# A nanobody interface on a Legionellaceae acyl carrier protein

A helical glutamate, ringed by aromatic, hydroxyl and charged side chains of the binder, was the most distinctive residue of this site on the acyl carrier protein from Legionellaceae. The binder was a nanobody, numbered here sequentially rather than by an antibody scheme. All structures and binding outcomes were computed, not measured.

Target sequence: MKITDEELKKIISKLSGSKADDIQDDTALIEDLHLDSLKIVELLAILSEEYQLEVSEEDAMNFHTYKDLYDFTQA

Starting nanobody: EVQLLESGGGEVQPGGSLRLSCAASGFTISTAFMSWYRQAPGKQREWVSTIYTVGFISYAESVKGRFTISRDNAKNTLYLQMSSLRAEDTAVYYCARKDVTGRPSGFEYKVVWGQGTLVTVKP

Predicted complex (target, then binder):
């Protein structure tokens, strides 16, 4: 069962404090949204437990934009 | 010192309801991943539900729609409202604080457990 664009933006919105509607494909996870390592870990935990999606910490550190992350969740 | 104290277990008929409580001390529950687990006799401890620091909530498929996790930050207490209880829900229920700490070798939790509270669903 794959996460939807809307669902992923909602999770990121809660973690970052940004509005989901302001998250675009080219939105940078660290530079624009200011997600630190603890918030990234919480994101990974939610994806693992709720969506059964296994994303390594090394994979997550290589995602620069929202689109990088979303495309990975769809592969 | 971090401590978790569960209460609210007991005997209930099938279809009944119970509310479990987990009083936390030594930390603020909103700063941690808080979970319920359960262990039936002769079985492995299984995950039931988690509430994350930002308020997202996850449930195991076997309890979705029947159980509700919540927290009261003023009382520093985690709750599990159980309804539509079935014989297979009979277990010792554990409150857990999960810290995500073991980074060098991958994604791991360091877990502090409560003592458990027994829920028995009888015909």
């Amino acid at each position: 069962m794959k996460i939807t664009d809307e669902e992923l933006k909602k999770i990121i919105s809660k973690l970052s404090g940004s509005k989901a509607d302001d998250i675009q494909d080219d939105t940078a996870l660290i530079e624009d949204l200011h997600l630190d390592s603890l918030k990234i870990v919480e994101l990974l935990a939610i994806l693992s437990e709720e969506y059964q999606l296994e994303v390594s910490e090394e994979d997550a550190m290589n995602f620069h934009t929202y689109k990088d992350l979303y495309d990975f969740t769809q592969a | 010192e971090v401590q978790l104290l569960e209460s609210g277990g007991g005997e209930v008929q099938p279809g009944g309801s119970l509310r479990l409580s987990c009083a936390a001390s030594g930390f603020t529950i909103s700063t941690a991943f808080m979970s319920w687990y359960r262990q039936a006799p002769g079985k492995q401890r299984e995950w039931v539900s988690t509430i994350y620091t930002v308020g997202f909530i996850s449930y195991a498929e076997s309890v979705k729609g029947r159980f509700t996790i919540s927290r009261d930050n003023a009382k520093n207490t985690l709750y599990l409202q159980m309804s539509s209880l079935r014989a297979e829900d009979t277990a010792v229920y554990y409150c857990a604080r999960k810290d995500v700490t073991g980074r060098p070798s991958g994604f791991e939790y360091k877990v502090v457990w409560g003592q458990g509270t027994l829920v028995t669903v009888k015909p």

That glutamate, target Glu49, formed a salt bridge with binder Lys98, accepted hydrogen bonds from binder Thr50 and Tyr52, and lay against framework Trp47. Along the same helix, target Glu42 and Glu50 hydrogen-bonded to the binder's CDR2 loop, while target Val41, Ala45 and Ile46 offered nonpolar surface. Each round compared a variant with its parent, the best design up to that point.

## The face of the central helix

In round 1, binder Tyr109 to Leu was read as a loss for predicted binding. This CDR3 tyrosine had only grazed target Ala45, and the variant could not be placed reliably. So marginal a contact did not explain the loss, although the ring may have supported the loop's shape.

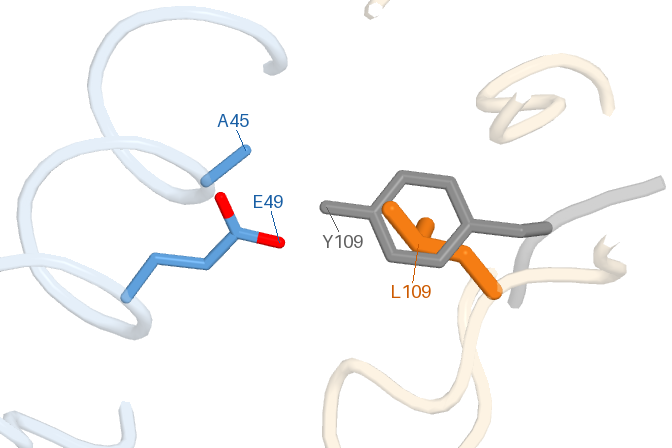
Binder Tyr109 to Leu near target Ala45 and Glu49, with the old side chain gray, the new one orange and target residues blue. Only one of the repeated predictions is pictured each time, with dashes for its possible hydrogen bonds; the text counts only contacts that most of the models share.

Round 2 changed binder Phe33 to Arg, and modelled engagement with the target faded. The CDR1 ring had rested on target Glu42 and Ala45, whereas arginine yielded no dependable complex. A positive charge might seem suited to an acidic helix, but this position apparently needed a flat, nonpolar surface.

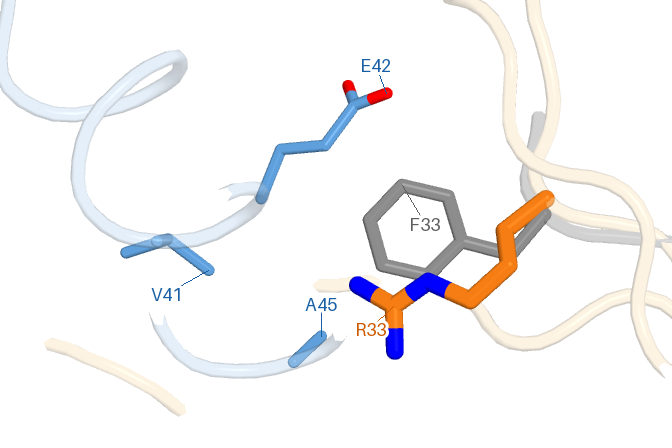
Binder Phe33 to Arg, overlaid on the parent's pose, with target Val41, Glu42 and Ala45.

The predicted outcome of round 3, binder Tyr52 to Asp, was a loss of engagement. This CDR2 tyrosine had covered target Glu42, Ala45 and Ile46 while hydrogen-bonding to Glu49. The variant's placement was uncertain, plausibly because aspartate removed that cover and brought negative charge between glutamates.

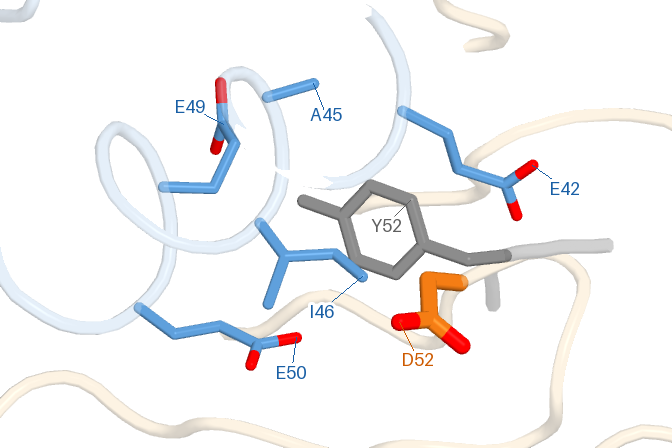
Binder Tyr52 to Asp with target Glu42, Ala45, Ile46, Glu49 and Glu50.

With binder Tyr52 to Leu in round 4, the nanobody was expected to bind less avidly. No convincing complex emerged. Leucine was nonpolar but lacked the broad ring and the hydroxyl that reached target Glu49, suggesting that hydrophobicity alone was insufficient here.

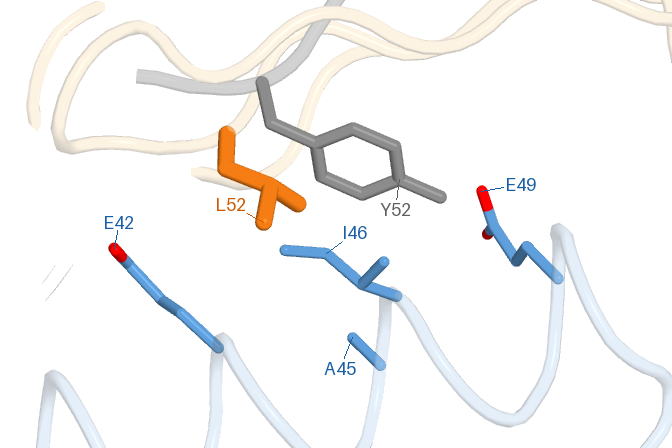
Binder Tyr52 to Leu with target Glu42, Ala45, Ile46 and Glu49.

In round 5, the model suggested that binder Lys98 to Tyr left affinity lower than before. The CDR3 lysine had paired with target Glu49, and a neutral ring could not reproduce that salt bridge. The variant's position was unresolved, perhaps because the glutamate had lost its countercharge.

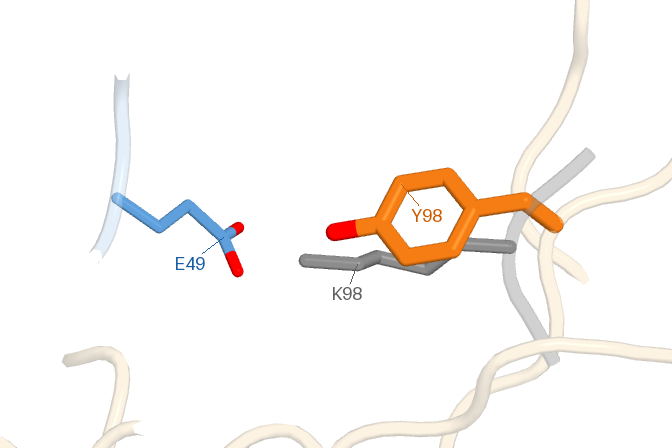
Binder Lys98 to Tyr, overlaid on the parent's pose, with target Glu49.

## CDR2 and the neighbouring aromatic residues

Round 6 combined binder Thr53 to Ser with Val54 to Asp and left the predicted hold looser than the parent's. Both original residues had hydrogen-bonded to target Glu42, and the valine also touched target Lys14 and Leu15. The variant had no trustworthy placement. Repulsion between aspartate and Glu42 was a plausible cause, but the mutations were not separated.

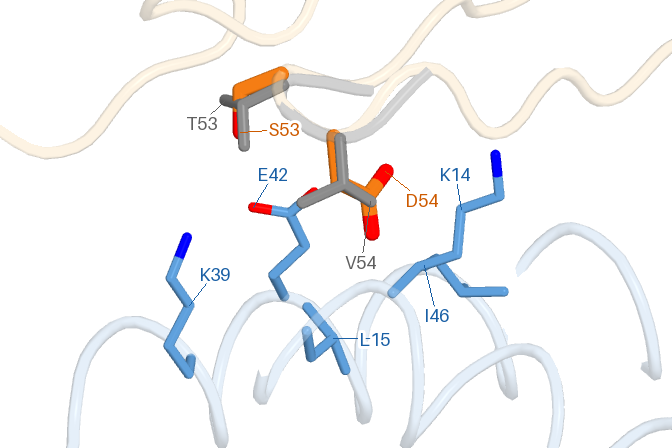
Binder Thr53 to Ser and Val54 to Asp, overlaid on the parent's pose, with target Lys14, Leu15 and Glu42.

In round 7, binder Phe33 to Arg with Ile57 to Leu amounted to a loss for computed binding. The CDR2 isoleucine had only skimmed target Glu50, and the new contacts could not be assigned. Arginine had already been unfavorable alone, so removing the ring from target Glu42 and Ala45 was a sufficient explanation.

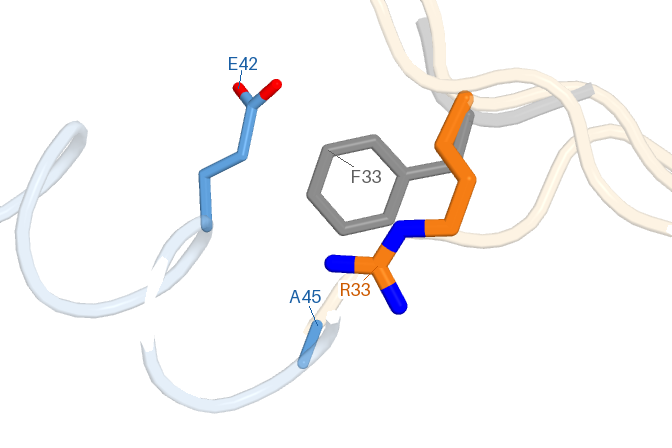
Binder Phe33 to Arg, overlaid on the parent's pose, with target Glu42 and Ala45.

Round 8 paired binder Phe56 to Met with Phe107 to Leu, and modelled engagement intensified. In CDR2, methionine kept the ring's contacts with target Ile11 and Ile46 and added Lys14 and Leu15, perhaps because a flexible chain fitted better between the helices. In CDR3, position 107 shifted from target Val41 to Leu44 and Ala45. Neither mutation could be credited alone, and both passed into the new parent.

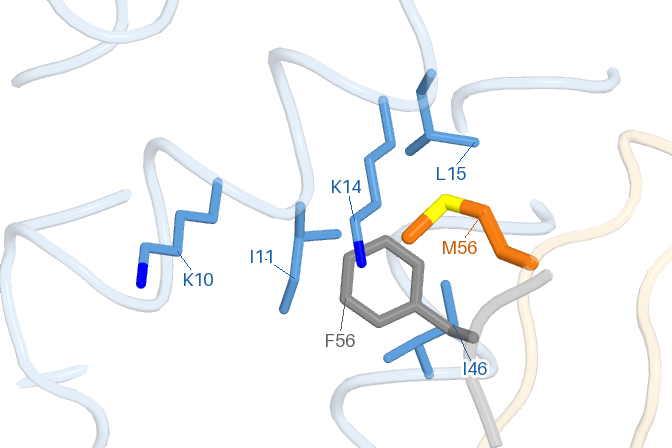
Binder Phe56 to Met with target Ile11, Lys14, Leu15 and Ile46.

The predicted outcome of round 9, binder Phe33 to Tyr with Tyr109 to Leu, was a large loss. In this parent, Phe33 lay against target Val41, Glu42 and Ala45, while binder Tyr109 brushed target Ala45 and Glu49. The variant lacked a reliable binding geometry. An added hydroxyl might have crowded the helix, but its effect could not be distinguished from the leucine's.

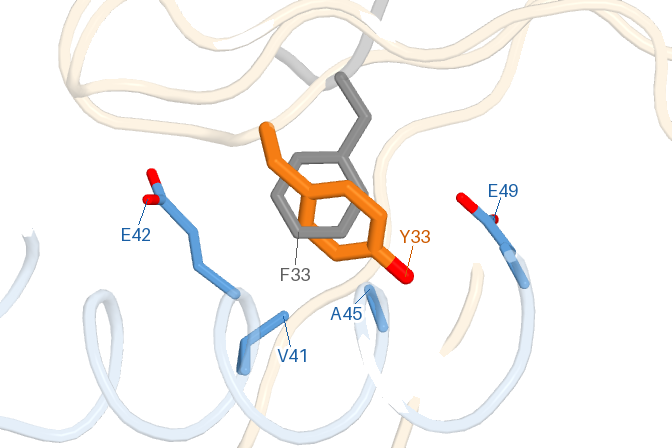
Binder Phe33 to Tyr with target Val41, Glu42, Ala45 and Glu49.

With binder Thr53 to Lys in round 10, the nanobody was expected to bind far less avidly. Threonine had nestled against target Glu42, hydrogen-bonding through both backbone and side chain. Lysine gave no credible complex despite its complementary charge, probably because it was too long for that close arrangement.

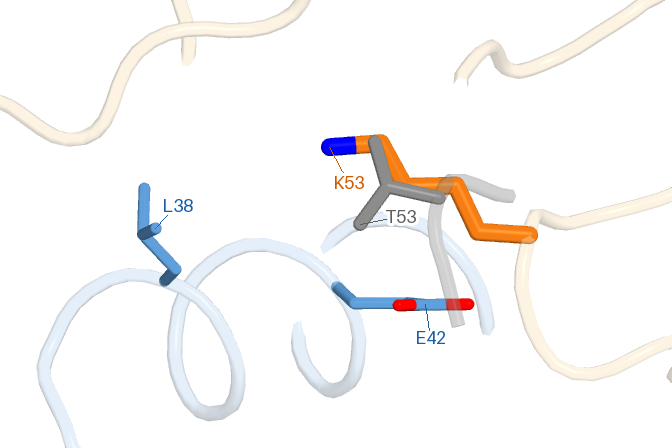
Binder Thr53 to Lys with target Leu38 and Glu42.

In round 11, the model suggested that binder Tyr109 to Leu alone left affinity far lower than the parent's. The variant could not be positioned with confidence, and tyrosine's faint contacts with target Ala45 and Glu49 again offered little explanation. This mutation could therefore have accounted for round 9, leaving tyrosine at binder position 33 an open question.

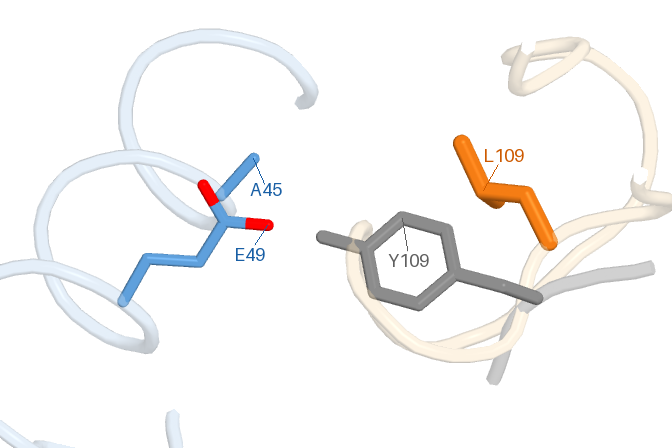
Binder Tyr109 to Leu with target Ala45 and Glu49.

Round 12, binder Val54 to Ser, left the predicted hold far tighter. Serine gave up valine's packing against target Leu15 and Glu42, but kept the backbone hydrogen bond to Glu42 and added another through its hydroxyl. Elsewhere, binder Thr53 lost its backbone bond to that glutamate, and binder Trp47 gained contact with target Glu50. A small, neutral donor seemed to suit the carboxylate, and this variant became the parent.

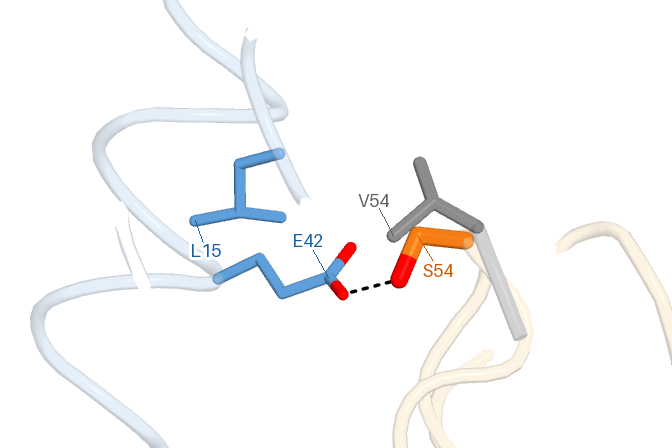
Binder Val54 to Ser with target Leu15 and Glu42.

In round 13, binder Thr53 to Asn registered as a loss for predicted binding. Asparagine leaned on target Leu38 and gave up threonine's hydrogen bond to target Glu42. Together with the lysine result, this suggested that the donor's exact position mattered more than polarity alone.

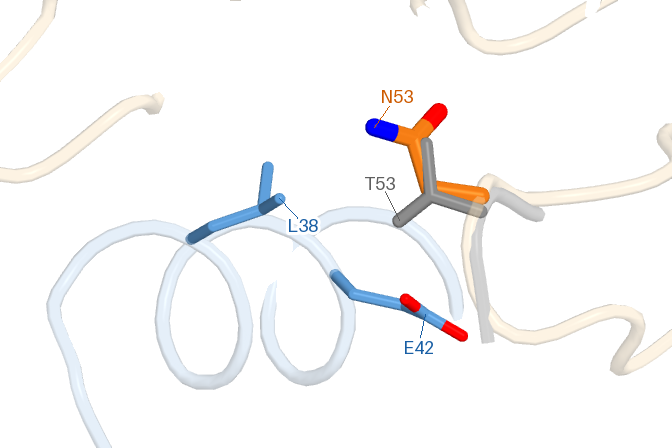
Binder Thr53 to Asn with target Leu38 and Glu42.

Round 14 changed binder Tyr52 to Asn, and modelled engagement faded sharply. No well-defined arrangement replaced the ring's packing against target Glu42, Ala45 and Ile46 or its hydrogen bond to Glu49. Acidic, aliphatic and amide replacements had now all fallen short, implying that the site favored tyrosine's combination of reach, surface and hydroxyl.

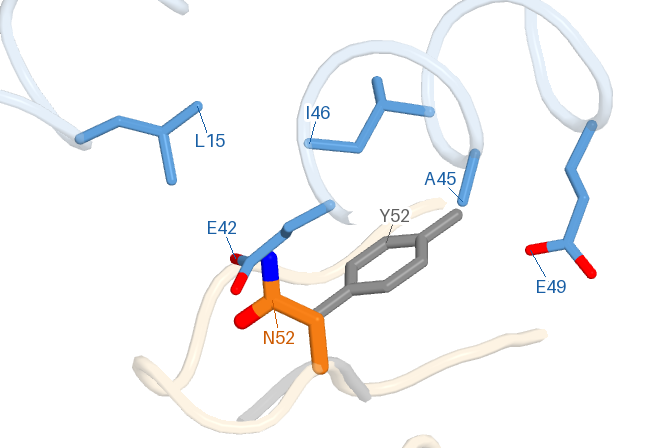
Binder Tyr52 to Asn, overlaid on the parent's pose, with target Glu42, Ala45, Ile46 and Glu49.

## The CDR3 flank and the surroundings of target Glu49

The predicted outcome of round 15, binder Phe33 to Arg with Leu107 to Trp, was a large loss. Phenylalanine had covered target Val41, Glu42 and Ala45, and leucine had met target Leu44. The variant's contacts were indeterminate. Tryptophan may have been too bulky, but it could not be judged beside an arginine already disfavored on its own.

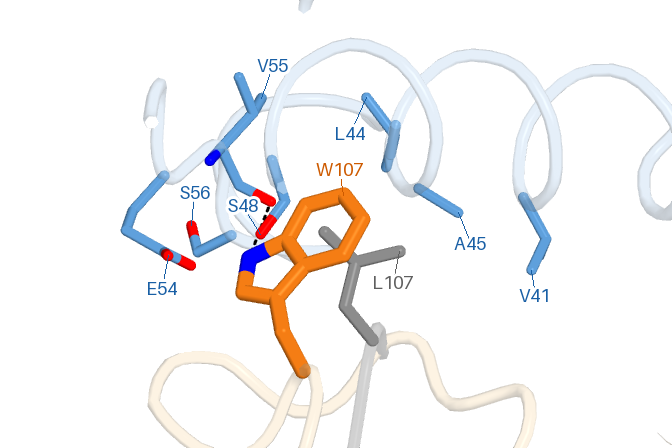
Binder Leu107 to Trp with target Val41, Leu44, Ala45 and Ser48.

With binder Gly102 to Leu in round 16, the nanobody was expected to bind more avidly. Glycine had made no consistent contact, whereas leucine reached from CDR3 to target Leu44 and Glu57. The added packing apparently outweighed the loss of contact between binder Phe33 and target Val41. The mutation was carried forward.

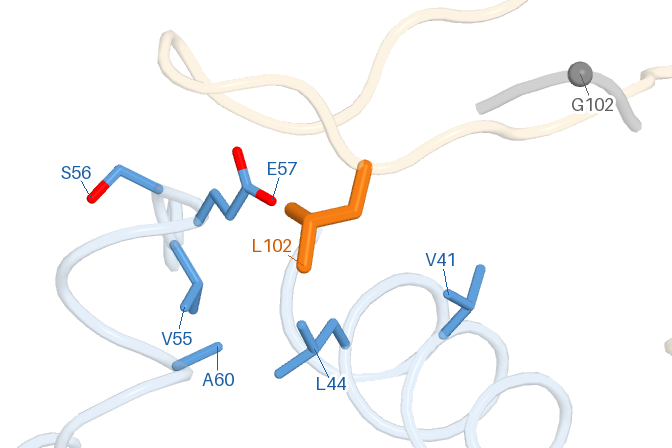
Binder Gly102 to Leu, with the parent overlaid on the new pose, near target Val41, Leu44, Glu57 and Ala60.

In round 17, the model suggested that binder Ser35 to Arg left affinity far lower than before. The CDR1 serine had scarcely reached target Glu49, while arginine formed a salt bridge with it. Binder Tyr52 and Tyr109 gained hydrogen bonds to target Glu50 and Glu49, respectively, and binder Val100 met target Ala45. However, binder Trp47 lost its packing against both glutamates, and binder Thr50 lost its bond to Glu49. The long side chain probably disrupted an arrangement worth more than the new contacts, since binder Lys98 already supplied a countercharge.

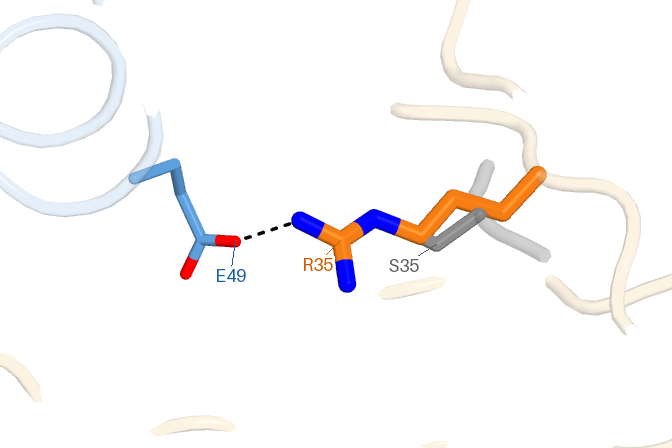
Binder Ser35 to Arg with target Glu49.

Round 18 combined binder Leu102 to Trp with Ser105 to Asp and left the predicted hold looser. Tryptophan retained contact with target Leu44 and Glu57 and spread onto Ile40, Val41 and Ala60, but binder Arg103 lost its backbone-to-backbone hydrogen bond with target Glu57. Aspartate, like serine, only grazed target Ser56. Either a displaced loop or extra negative charge near an acidic surface could have been responsible.

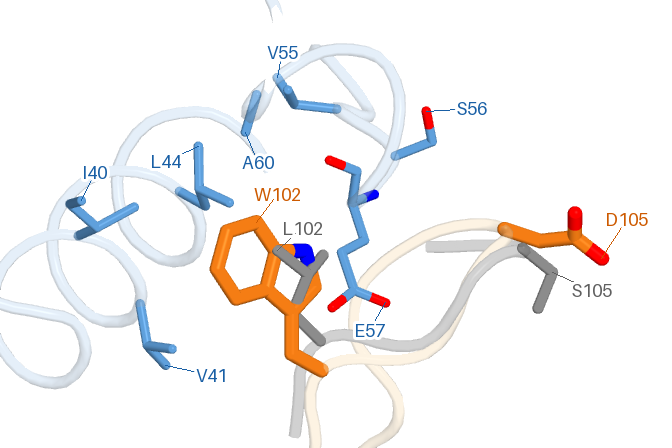
Binder Leu102 to Trp and Ser105 to Asp with target Ile40, Val41, Leu44, Ser56, Glu57 and Ala60.

In round 19, binder Ser105 to Met was essentially neutral for predicted binding. Both side chains made only glancing contact with Ser56 in a target loop, consistent with a position at the rim of the interface. The parent was retained.

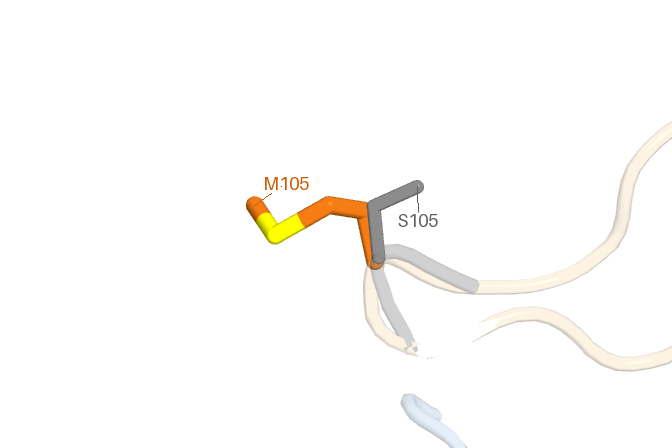
Binder Ser105 to Met, with no target residue close enough to be drawn.

## The assembled interface

The best design came from round 16 and was predicted to bind far better than the starting nanobody. It carried Val54 to Ser, Phe56 to Met, Gly102 to Leu and Phe107 to Leu, and its interface was modelled with confidence.

Final nanobody: EVQLLESGGGEVQPGGSLRLSCAASGFTISTAFMSWYRQAPGKQREWVSTIYTSGMISYAESVKGRFTISRDNAKNTLYLQMSSLRAEDTAVYYCARKDVTLRPSGLEYKVVWGQGTLVTVKP

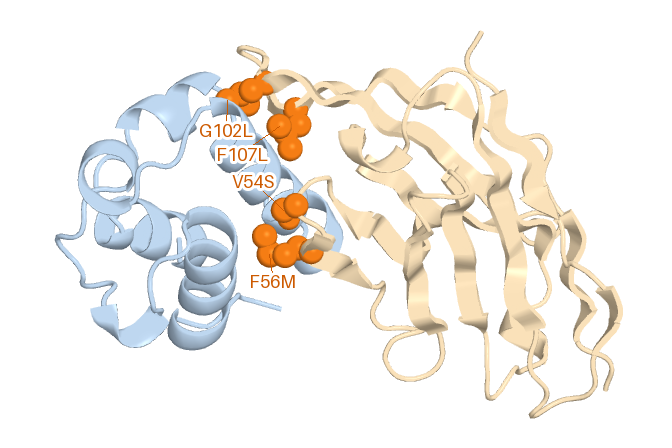
The whole final complex, with the target pale blue, the binder pale orange and side chains that differ from the start as orange spheres.

The predictions favored a binder that met the target's glutamates with closely fitted partners. Target Glu42 preferred the short hydroxyl side chains of binder Thr53 and Ser54. Target Glu49 was served by binder Trp47, Thr50, Tyr52 and Lys98, and target Glu50 by binder Trp47, Ser58 and a salt bridge from Lys64.

Around these polar contacts, the predictions favored binder Phe33 and Tyr52 against the central helix, leucine at 102 beside target Leu44, and methionine at 56 with leucine at 107, tested only as a pair. They also favored keeping binder Tyr109 despite its sparse contacts. They disfavored smaller replacements for binder Tyr52, trading the charge at 98 for a ring, and long basic side chains at 33, 35 or 53. On this acidic surface, fit appeared to matter more than added positive charge.